Shaping a minibinder against a Rhizobium toxin

The surface this binder covers on its target, a toxin from Rhizobium, consists of helices and a short strand, with charged, polar and hydrophobic side chains intermingled. All structures and effects here come from computation, not experiment.

Target sequence: MSVKSRSCKLLPKARQDLEAIWRYTFETWSLQQANTYYSELIGCFPELAAGTARGRKVSGIKPDYLALACGSHFIIYKGDAQTLTIIRILHRRMNIAAHL

Starting binder sequence: NEEEEEEVESVKRWLELLIEMIKKISSGPLSKKLQAKVQAILDDLEAGKISFAEVIEKLKELRKEAQGEPDLYETFSVYITTLSYIFSPQ

Structure prediction before any mutation:
């Protein structure tokens, strides 16, 4: 019997973050580079939902928020036993607290 | 409700982006056919004729039609995965 993954929900701001990343990479990189990066970035979502990847706490923000480094971005999320909630997807050079 | 409307609008934007990508990747008859079929999926979603799960299944069928063009195939794969995380079957 396999372990069931949590459901995954992106908040509106996280969806906007992902759309912006996608447009930027599509407009500035080759198609192959952009699709490779998208696959890497999106591939972190099921790993978080299944618990096979785990972020770390970030000082200066809400205590239940975690950050996972994925490619050139941090995935900022929270979760309970049933649901993983993606809060933001921020470039790794950004100050996390300033952009929440 | 407002959350469901926001999710529909997000899927709509992603499908519009997919149409733009298909155009940029190639300009032949297959590209034009796929653009029209993605537009039809978008129209059906907006009209409330299909569910989000049906959008995913229809995109998987279109990806199969794109098997002979690796760039189109991979692009559909990325979109299918992305939309699955925007819409959590609830």
């Amino acid at each position: 019997m396999s372990v069931k993954s949590r459901s995954c929900k992106l908040l509106p701001k996280a969806r906007q973050d992902l759309e912006a990343i996608w447009r930027y990479t599509f407009e500035t990189w080759s198609l192959q580079q952009a699709n490779t990066y998208y696959s890497e970035l999106i591939g972190c979502f099921p790993e978080l939902a299944a618990g096979t990847a785990r972020g770390r706490k970030v000082s200066g923000i809400k205590p239940d928020y975690l950050a996972l480094a994925c490619g050139s971005h941090f995935i900022i999320y929270k979760g309970d036993a049933q649901t993983l909630t993606i809060i933001r997807i921020l470039h790794r050079r950004m100050n996390i607290a300033a952009h929440l | 409700n407002e959350e469901e409307e926001e999710e529909v609008e997000s899927v709509k934007r992603w499908l519009e982006l997919l149409i733009e990508m298909i155009k940029k990747i190639s300009s032949g008859p297959l590209s034009k056919k796929l653009q029209a079929k993605v537009q039809a999926i978008l129209d059906d979603l907006e009209a409330g004729k299909i569910s989000f799960a049906e959008v995913i299944e229809k995109l998987k069928e279109l990806r199969k039609e794109a098997q002979g063009e690796p760039d189109l195939y991979e692009t559909f794969s990325v979109y299918i995965t992305t939309l699955s995380y925007i819409f959590s079957p609830q």

The 90-residue binder meets the toxin through helix 1 (here positions 6 to 25) and helix 4 (here 71 to 86). Each round makes substitutions in the parent, the best binder so far, and is judged against it. The parent stays unless a replacement is stated.

Problem 1. Binder Leu17 rests on target Trp22 and Arg23, Thr81 on target Ile42, and Ile86 on target Arg15. Is L17E with T81V and I86N expected to enhance or reduce affinity?

Solution. It is expected to reduce it. Val81 keeps its contact and Asn86 hydrogen-bonds to target Leu10's backbone. Glu17 pairs with target Arg23 but leaves Trp22 and nears the like-charged Glu19, probably a poor trade.

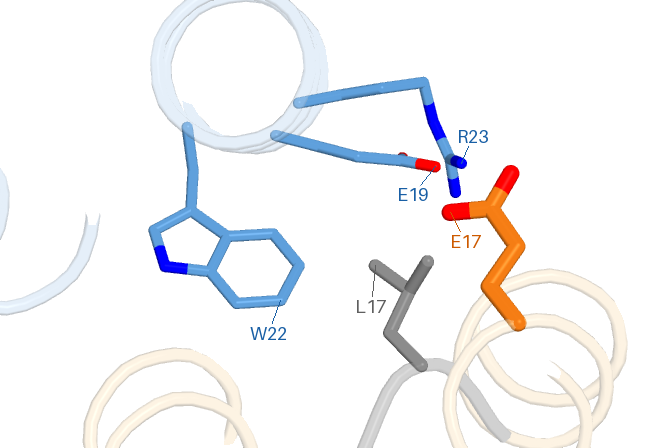
L17E beside target Glu19, Trp22 and Arg23, with the old side chain gray, the new one orange and target residues blue. Each close-up shows one of several predicted models, with close polar atoms joined by dashes; a bond that most other predictions lack is treated as absent in the text.

Problem 2. Binder Trp14 touches target Leu18, Glu19 and Trp22, while Glu74 and Val78 meet target Asn35, with Val78 also reaching Tyr38. Do W14V, E74F and V78N leave predicted binding unchanged?

Solution. No, it rises greatly, and this variant becomes the parent. Val14 touches target Arg15. Phe74 covers target Asn35, Thr36 and Ser39, while Asn78 hydrogen-bonds to Asn35's backbone. Fuller coverage of that target helix may explain the gain, though no substitution is isolated.

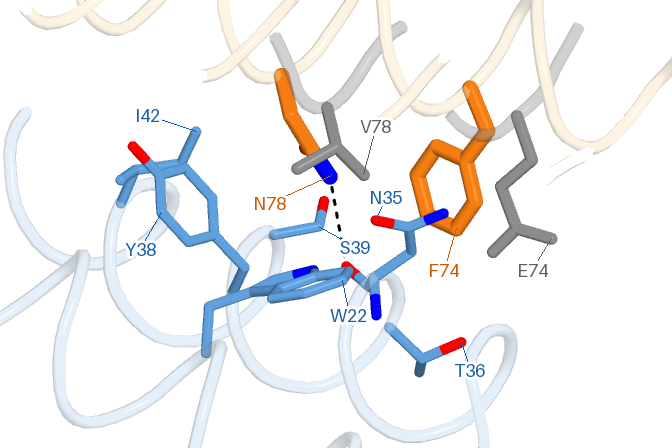
V78N and E74F near target Asn35, Thr36, Tyr38 and Ser39.

Problem 3. Binder Glu20 forms a salt bridge with target Arg23, Lys24 touches target Phe26, and Tyr79 touches target Tyr38. Does the E20K, K24R, Y79W variant gain or lose predicted affinity?

Solution. It loses affinity in the model. Arg24 keeps its contact and Trp79 adds target Glu19, but Lys20 finds no lasting partner. Reversing the charge beside an arginine is a plausible cause.

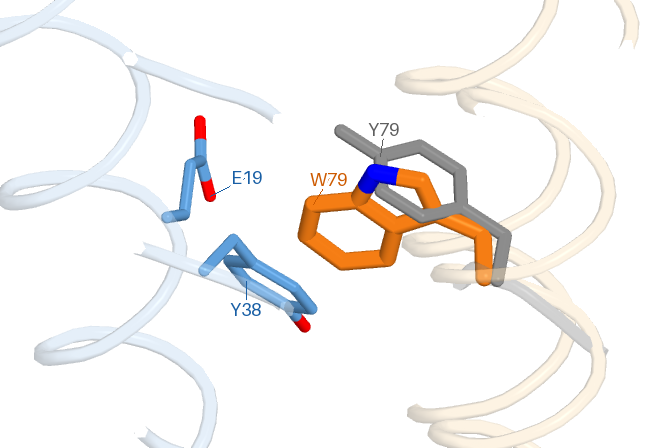
Y79W with target Glu19 and Tyr38.

Problem 4. Binder Asp71 touches target Leu31. Binder Tyr85 lies against target Cys8 and Phe45, its backbone hydrogen-bonded to that of Leu10. Estimate whether D71Q with Y85L improves, impairs or maintains binding.

Solution. It likely impairs predicted binding. Gln71 adds hydrogen bonds to target Asn35, but Leu85 reaches only target Pro46 and the backbone bond disappears. Losing the aromatic ring probably outweighs the gain.

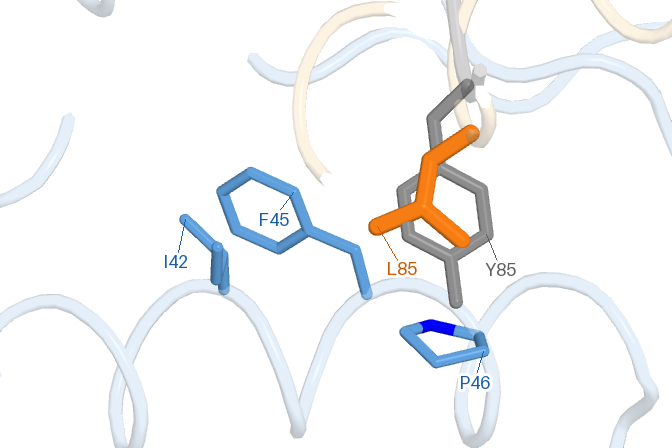
Y85L near target Ile42, Phe45 and Pro46, with the old binder laid onto the new pose.

Problem 5. Binder Glu20 pairs with target Arg23, and Met21 sits against target Trp22. Is E20W with M21W expected to strengthen or weaken binding?

Solution. It is expected to weaken it greatly. The model cannot place the binder reliably, so new contacts are unknown. Tryptophan may be too bulky for the space that flexible methionine fills.

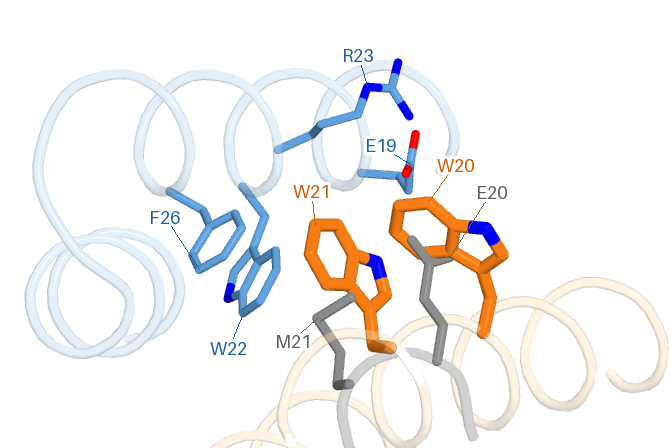
M21W and E20W by target Trp22, Arg23 and Phe26.

Problem 6. Binder Asp71 touches target Leu31, and Thr75 hydrogen-bonds to target Asn35. Do D71Q and T75S leave computed binding unchanged?

Solution. No, it goes up, giving a new parent. Ser75 keeps the bond, while Gln71 adds target Gln32 and hydrogen bonds to Asn35. The longer, neutral amide seems to suit this polar patch, which also points to Y85L as round 4's liability.

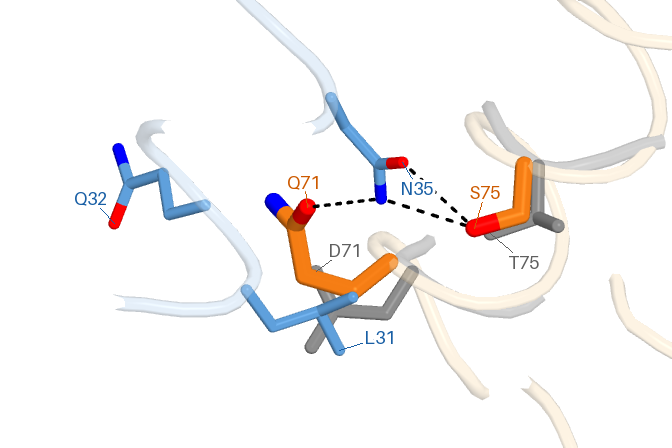
D71Q and T75S with target Leu31, Gln32 and Asn35.

Problem 7. Binder Met21 meets target Trp22, and Tyr85 meets target Cys8, Leu10 and Phe45. Does the M21L, Y85L variant gain or lose modelled affinity?

Solution. The modelled loss is large, with no dependable placement. Leu85 again accompanies a decline, though Leu21 may contribute.

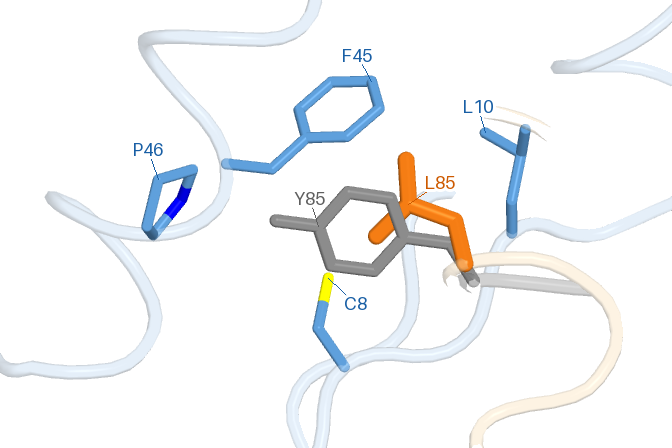
Y85L near target Cys8, Leu10 and Phe45, with the variant laid onto the parent's pose.

Problem 8. Binder Val14 touches target Arg15, and Gln71 engages target Leu31, Gln32 and Asn35. Estimate whether V14A with Q71N improves, impairs or maintains binding.

Solution. It likely impairs predicted binding severely. Ala14 has no stable contact, and Asn71 retains only target Leu31. Both side chains seem too short to reach their former partners.

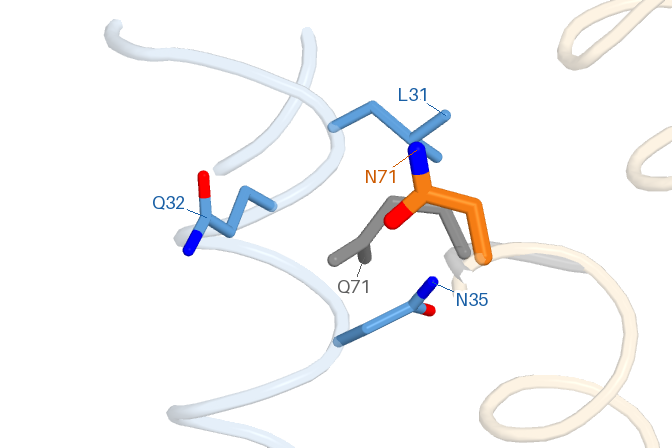
Q71N with target Leu31, Gln32 and Asn35.

Problem 9. Binder Asn78 engages target Asn35, Tyr38 and Ser39, Tyr85 meets target Cys8, Leu10 and Phe45, and loop residue Ser88 grazes target Lys9. Are N78H, Y85F and S88V expected to enhance or reduce affinity?

Solution. They are expected to reduce it sharply, leaving the complex uncertain. Histidine may crowd position 78, or tyrosine's hydroxyl may matter, but the causes cannot be separated.

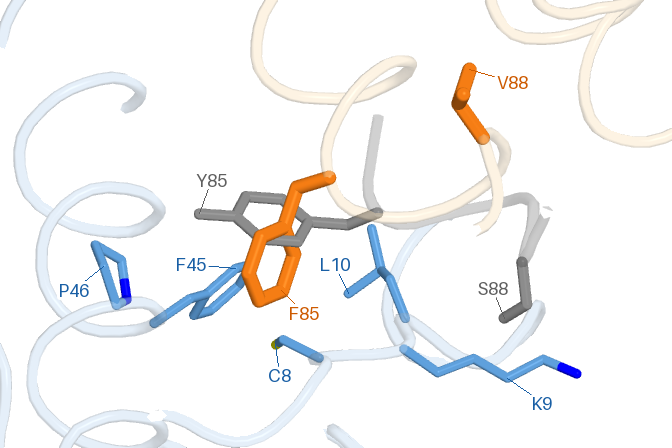
Y85F and S88V near target Cys8, Lys9 and Phe45, with the variant laid onto the parent's pose.

Problem 10. Binder Ser10 only brushes target Pro12 and Arg15, while Tyr85 lies against target Cys8, Leu10 and Phe45. Do S10F and Y85N leave predicted binding unchanged?

Solution. No, it falls steeply, and no convincing arrangement emerges. Small, polar asparagine probably cannot cover tyrosine's hydrophobic patch, and binder Phe10 may add crowding.

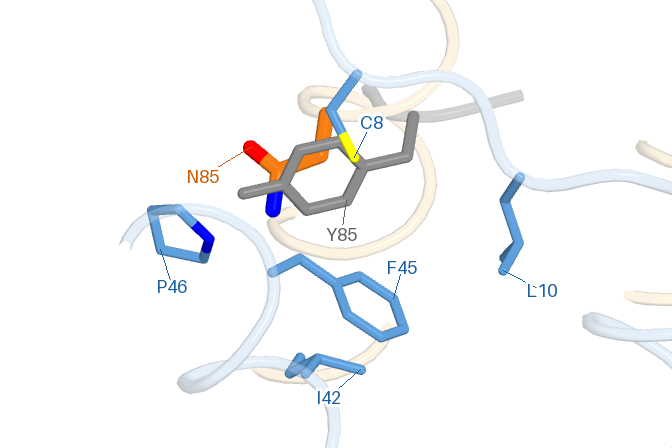
Y85N near target Cys8, Leu10 and Phe45, with the variant laid onto the parent's pose.

Problem 11. Binder Phe74 covers target Asn35, Thr36 and Ser39, and Ser75 hydrogen-bonds to that asparagine. Does the F74W, S75E variant gain or lose computed affinity?

Solution. The computed loss is large, and the binder's position becomes uncertain. Both side chains grow, perhaps overfilling the space around target Asn35.

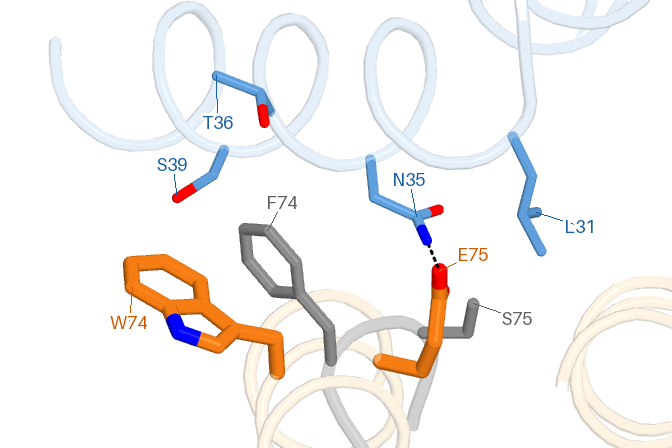
F74W and S75E by target Asn35, Thr36 and Ser39.

Problem 12. Binder Val14 touches target Arg15, and Ile25 touches target Leu31. Estimate whether V14F with I25T improves, impairs or maintains binding.

Solution. It likely improves predicted binding, and this variant becomes the parent. Thr25 keeps its contact and Phe14 lies against target Glu19. Binder Ser10 now hydrogen-bonds to target Arg15, and binder Leu17 reaches target Arg23, suggesting a better-seated helix 1.

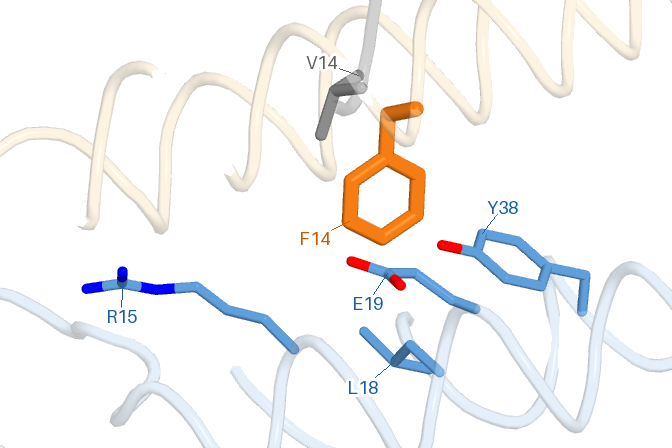
V14F among target Arg15, Leu18, Glu19 and Tyr38.

Problem 13. Binder Glu20 pairs with target Arg23, touches Phe26 and lies near the like-charged Glu27. Binder Pro89, in a loop, skims target Ser7. Is E20L with P89S expected to enhance or reduce affinity?

Solution. It is expected to do neither. Leu20 keeps target Phe26, and Ser89 makes no lasting contact. Losing a repulsion may offset losing the salt bridge.

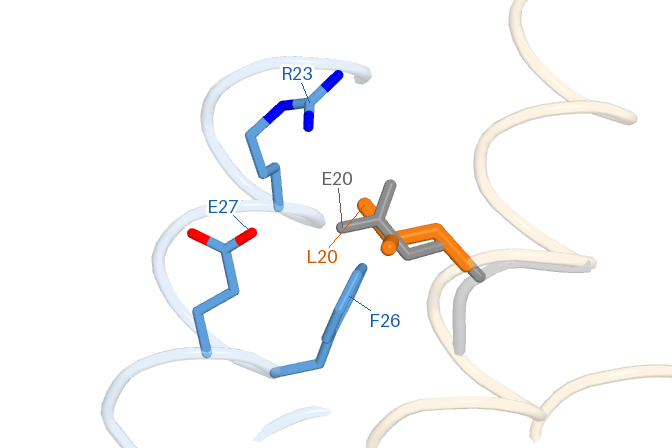
E20L with target Arg23, Phe26 and Glu27.

Problem 14. Binder Gln71 and Ser75 hydrogen-bond to target Asn35, with Gln71 also touching Leu31 and Gln32. Do Q71H and S75D leave modelled binding unchanged?

Solution. No, it drops greatly, without a trustworthy placement. A rigid ring and a new charge may disrupt the bonds around target Asn35.

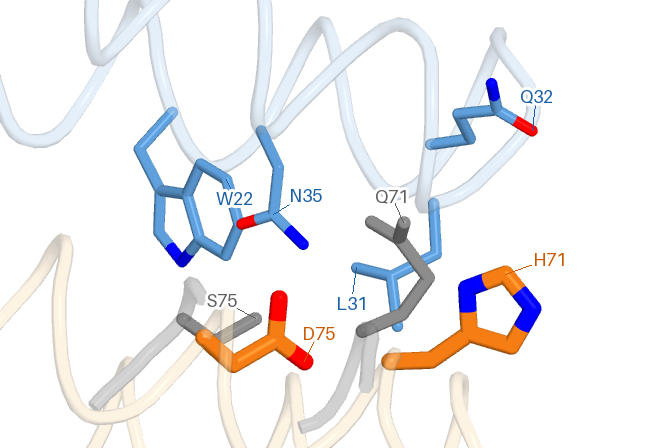
Q71H and S75D near target Leu31, Gln32 and Asn35, with the variant laid onto the parent's pose.

Problem 15. Binder Ser10 hydrogen-bonds to target Arg15, and Met21 nestles among target Trp22, Phe26 and Leu31. Does the S10D, M21L variant gain or lose predicted affinity?

Solution. It loses affinity in the model. Asp10 forms a salt bridge with target Arg15 and Leu21 keeps the same partners, so these contacts do not explain the decline. Elsewhere, binder Lys24 loses its salt bridge to target Glu27.

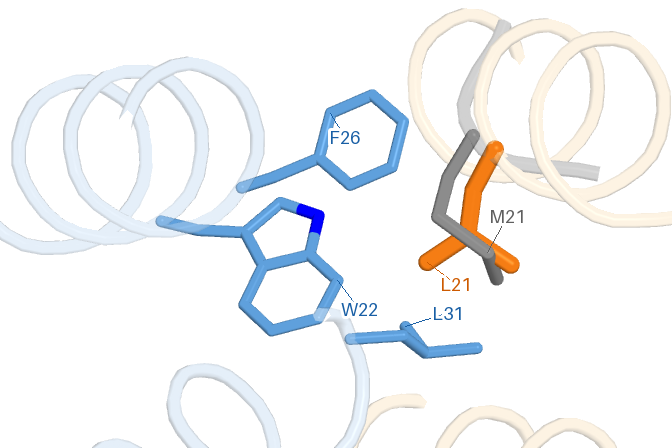
M21L with target Trp22, Phe26 and Leu31.

Problem 16. Binder Glu6 touches target Pro12, and binder Glu9 has no regular partner. Estimate whether E6D with E9R improves, impairs or maintains binding.

Solution. It likely maintains predicted binding. Asp6 just brushes target Pro12 and Arg15, and Arg9 stays free, so both positions appear peripheral.

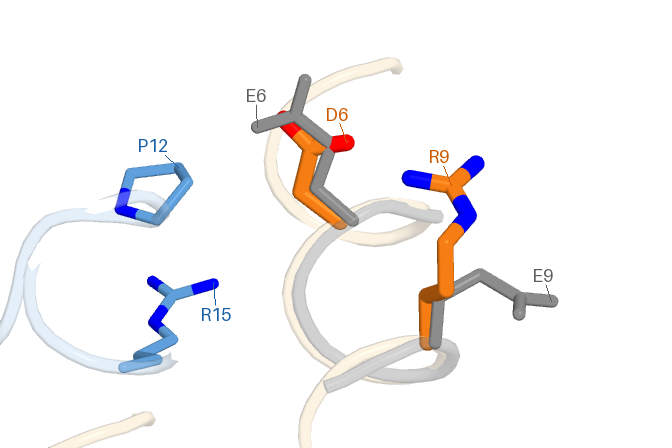
E6D and E9R near target Pro12 and Arg15.

Problem 17. Binder Phe14 lies against target Glu19, and Glu20 sits among target Arg23, Phe26 and Glu27. Is F14E with E20K expected to strengthen or weaken binding?

Solution. It is expected to weaken it greatly, with no reliable complex. Each substitution plausibly brings like charges together, Glu14 by target Glu19 and Lys20 by target Arg23.

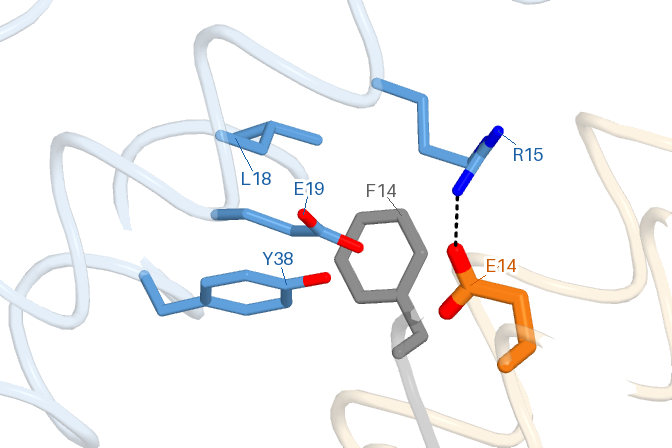
F14E among target Arg15, Leu18, Glu19 and Tyr38.

Problem 18. Binder Glu20 meets target Arg23 and Phe26. Binder Asn78 hydrogen-bonds to target Asn35 and touches Tyr38, Ser39 and Ile42. Do E20W and N78V leave predicted binding unchanged?

Solution. Yes, roughly. Trp20 rests on target Phe26 and Glu27, and Val78 keeps target Tyr38 and Ser39. Either Asn78's hydrogen bonds are dispensable or new packing compensates. Tolerance of Trp20 also casts suspicion on M21W in round 5.

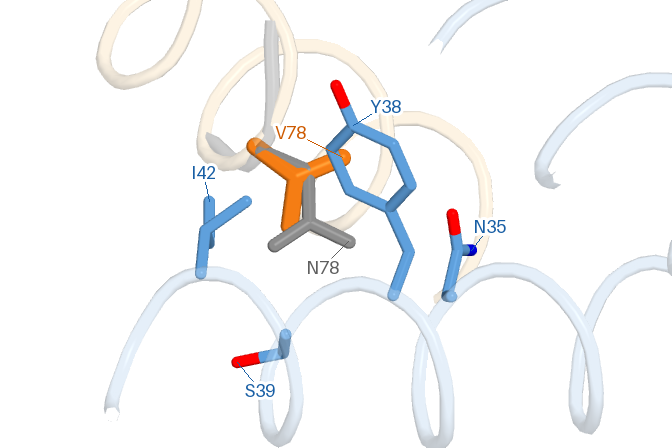
N78V with target Asn35, Tyr38, Ser39 and Ile42.

The best design comes from round 12 and carries W14F, I25T, D71Q, E74F, T75S and V78N. It is predicted to bind far better than the start, with a confidently modelled interface.

Final binder sequence: NEEEEEEVESVKRFLELLIEMIKKTSSGPLSKKLQAKVQAILDDLEAGKISFAEVIEKLKELRKEAQGEPQLYFSFSNYITTLSYIFSPQ

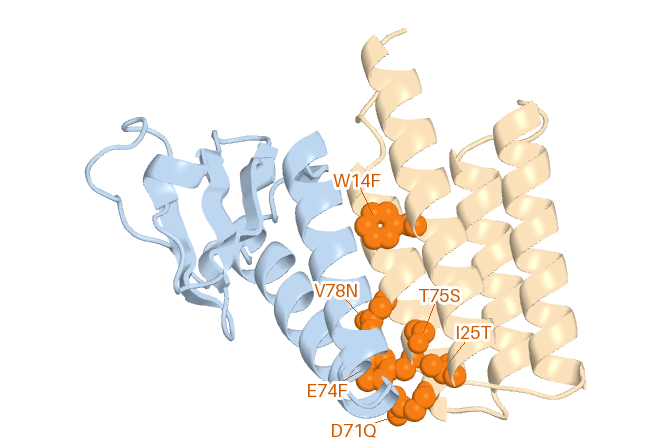
The final complex, with the target pale blue, the binder pale orange and side chains that differ from the start as orange spheres.

Although substitutions were always tested in groups, the predictions favor a consistent pattern. On binder helix 4, they favor surrounding target Asn35 with a long neutral amide at 71, phenylalanine at 74, a small hydroxyl at 75 and a compact side chain at 78. Binder Tyr85 covers target Cys8, Leu10 and Phe45, and every variant replacing it fares worse.

On binder helix 1, they favor phenylalanine at 14 against target Glu19, and leucine at 17 and methionine at 21 around target Trp22. Binder positions 6, 9 and 89 appear forgiving, and 20 accepts glutamate or a hydrophobic residue. The predictions argue against acids at binder 14, 17 or 75, lysine at 20, a shorter side chain at 71, and tryptophan at 21 or 74.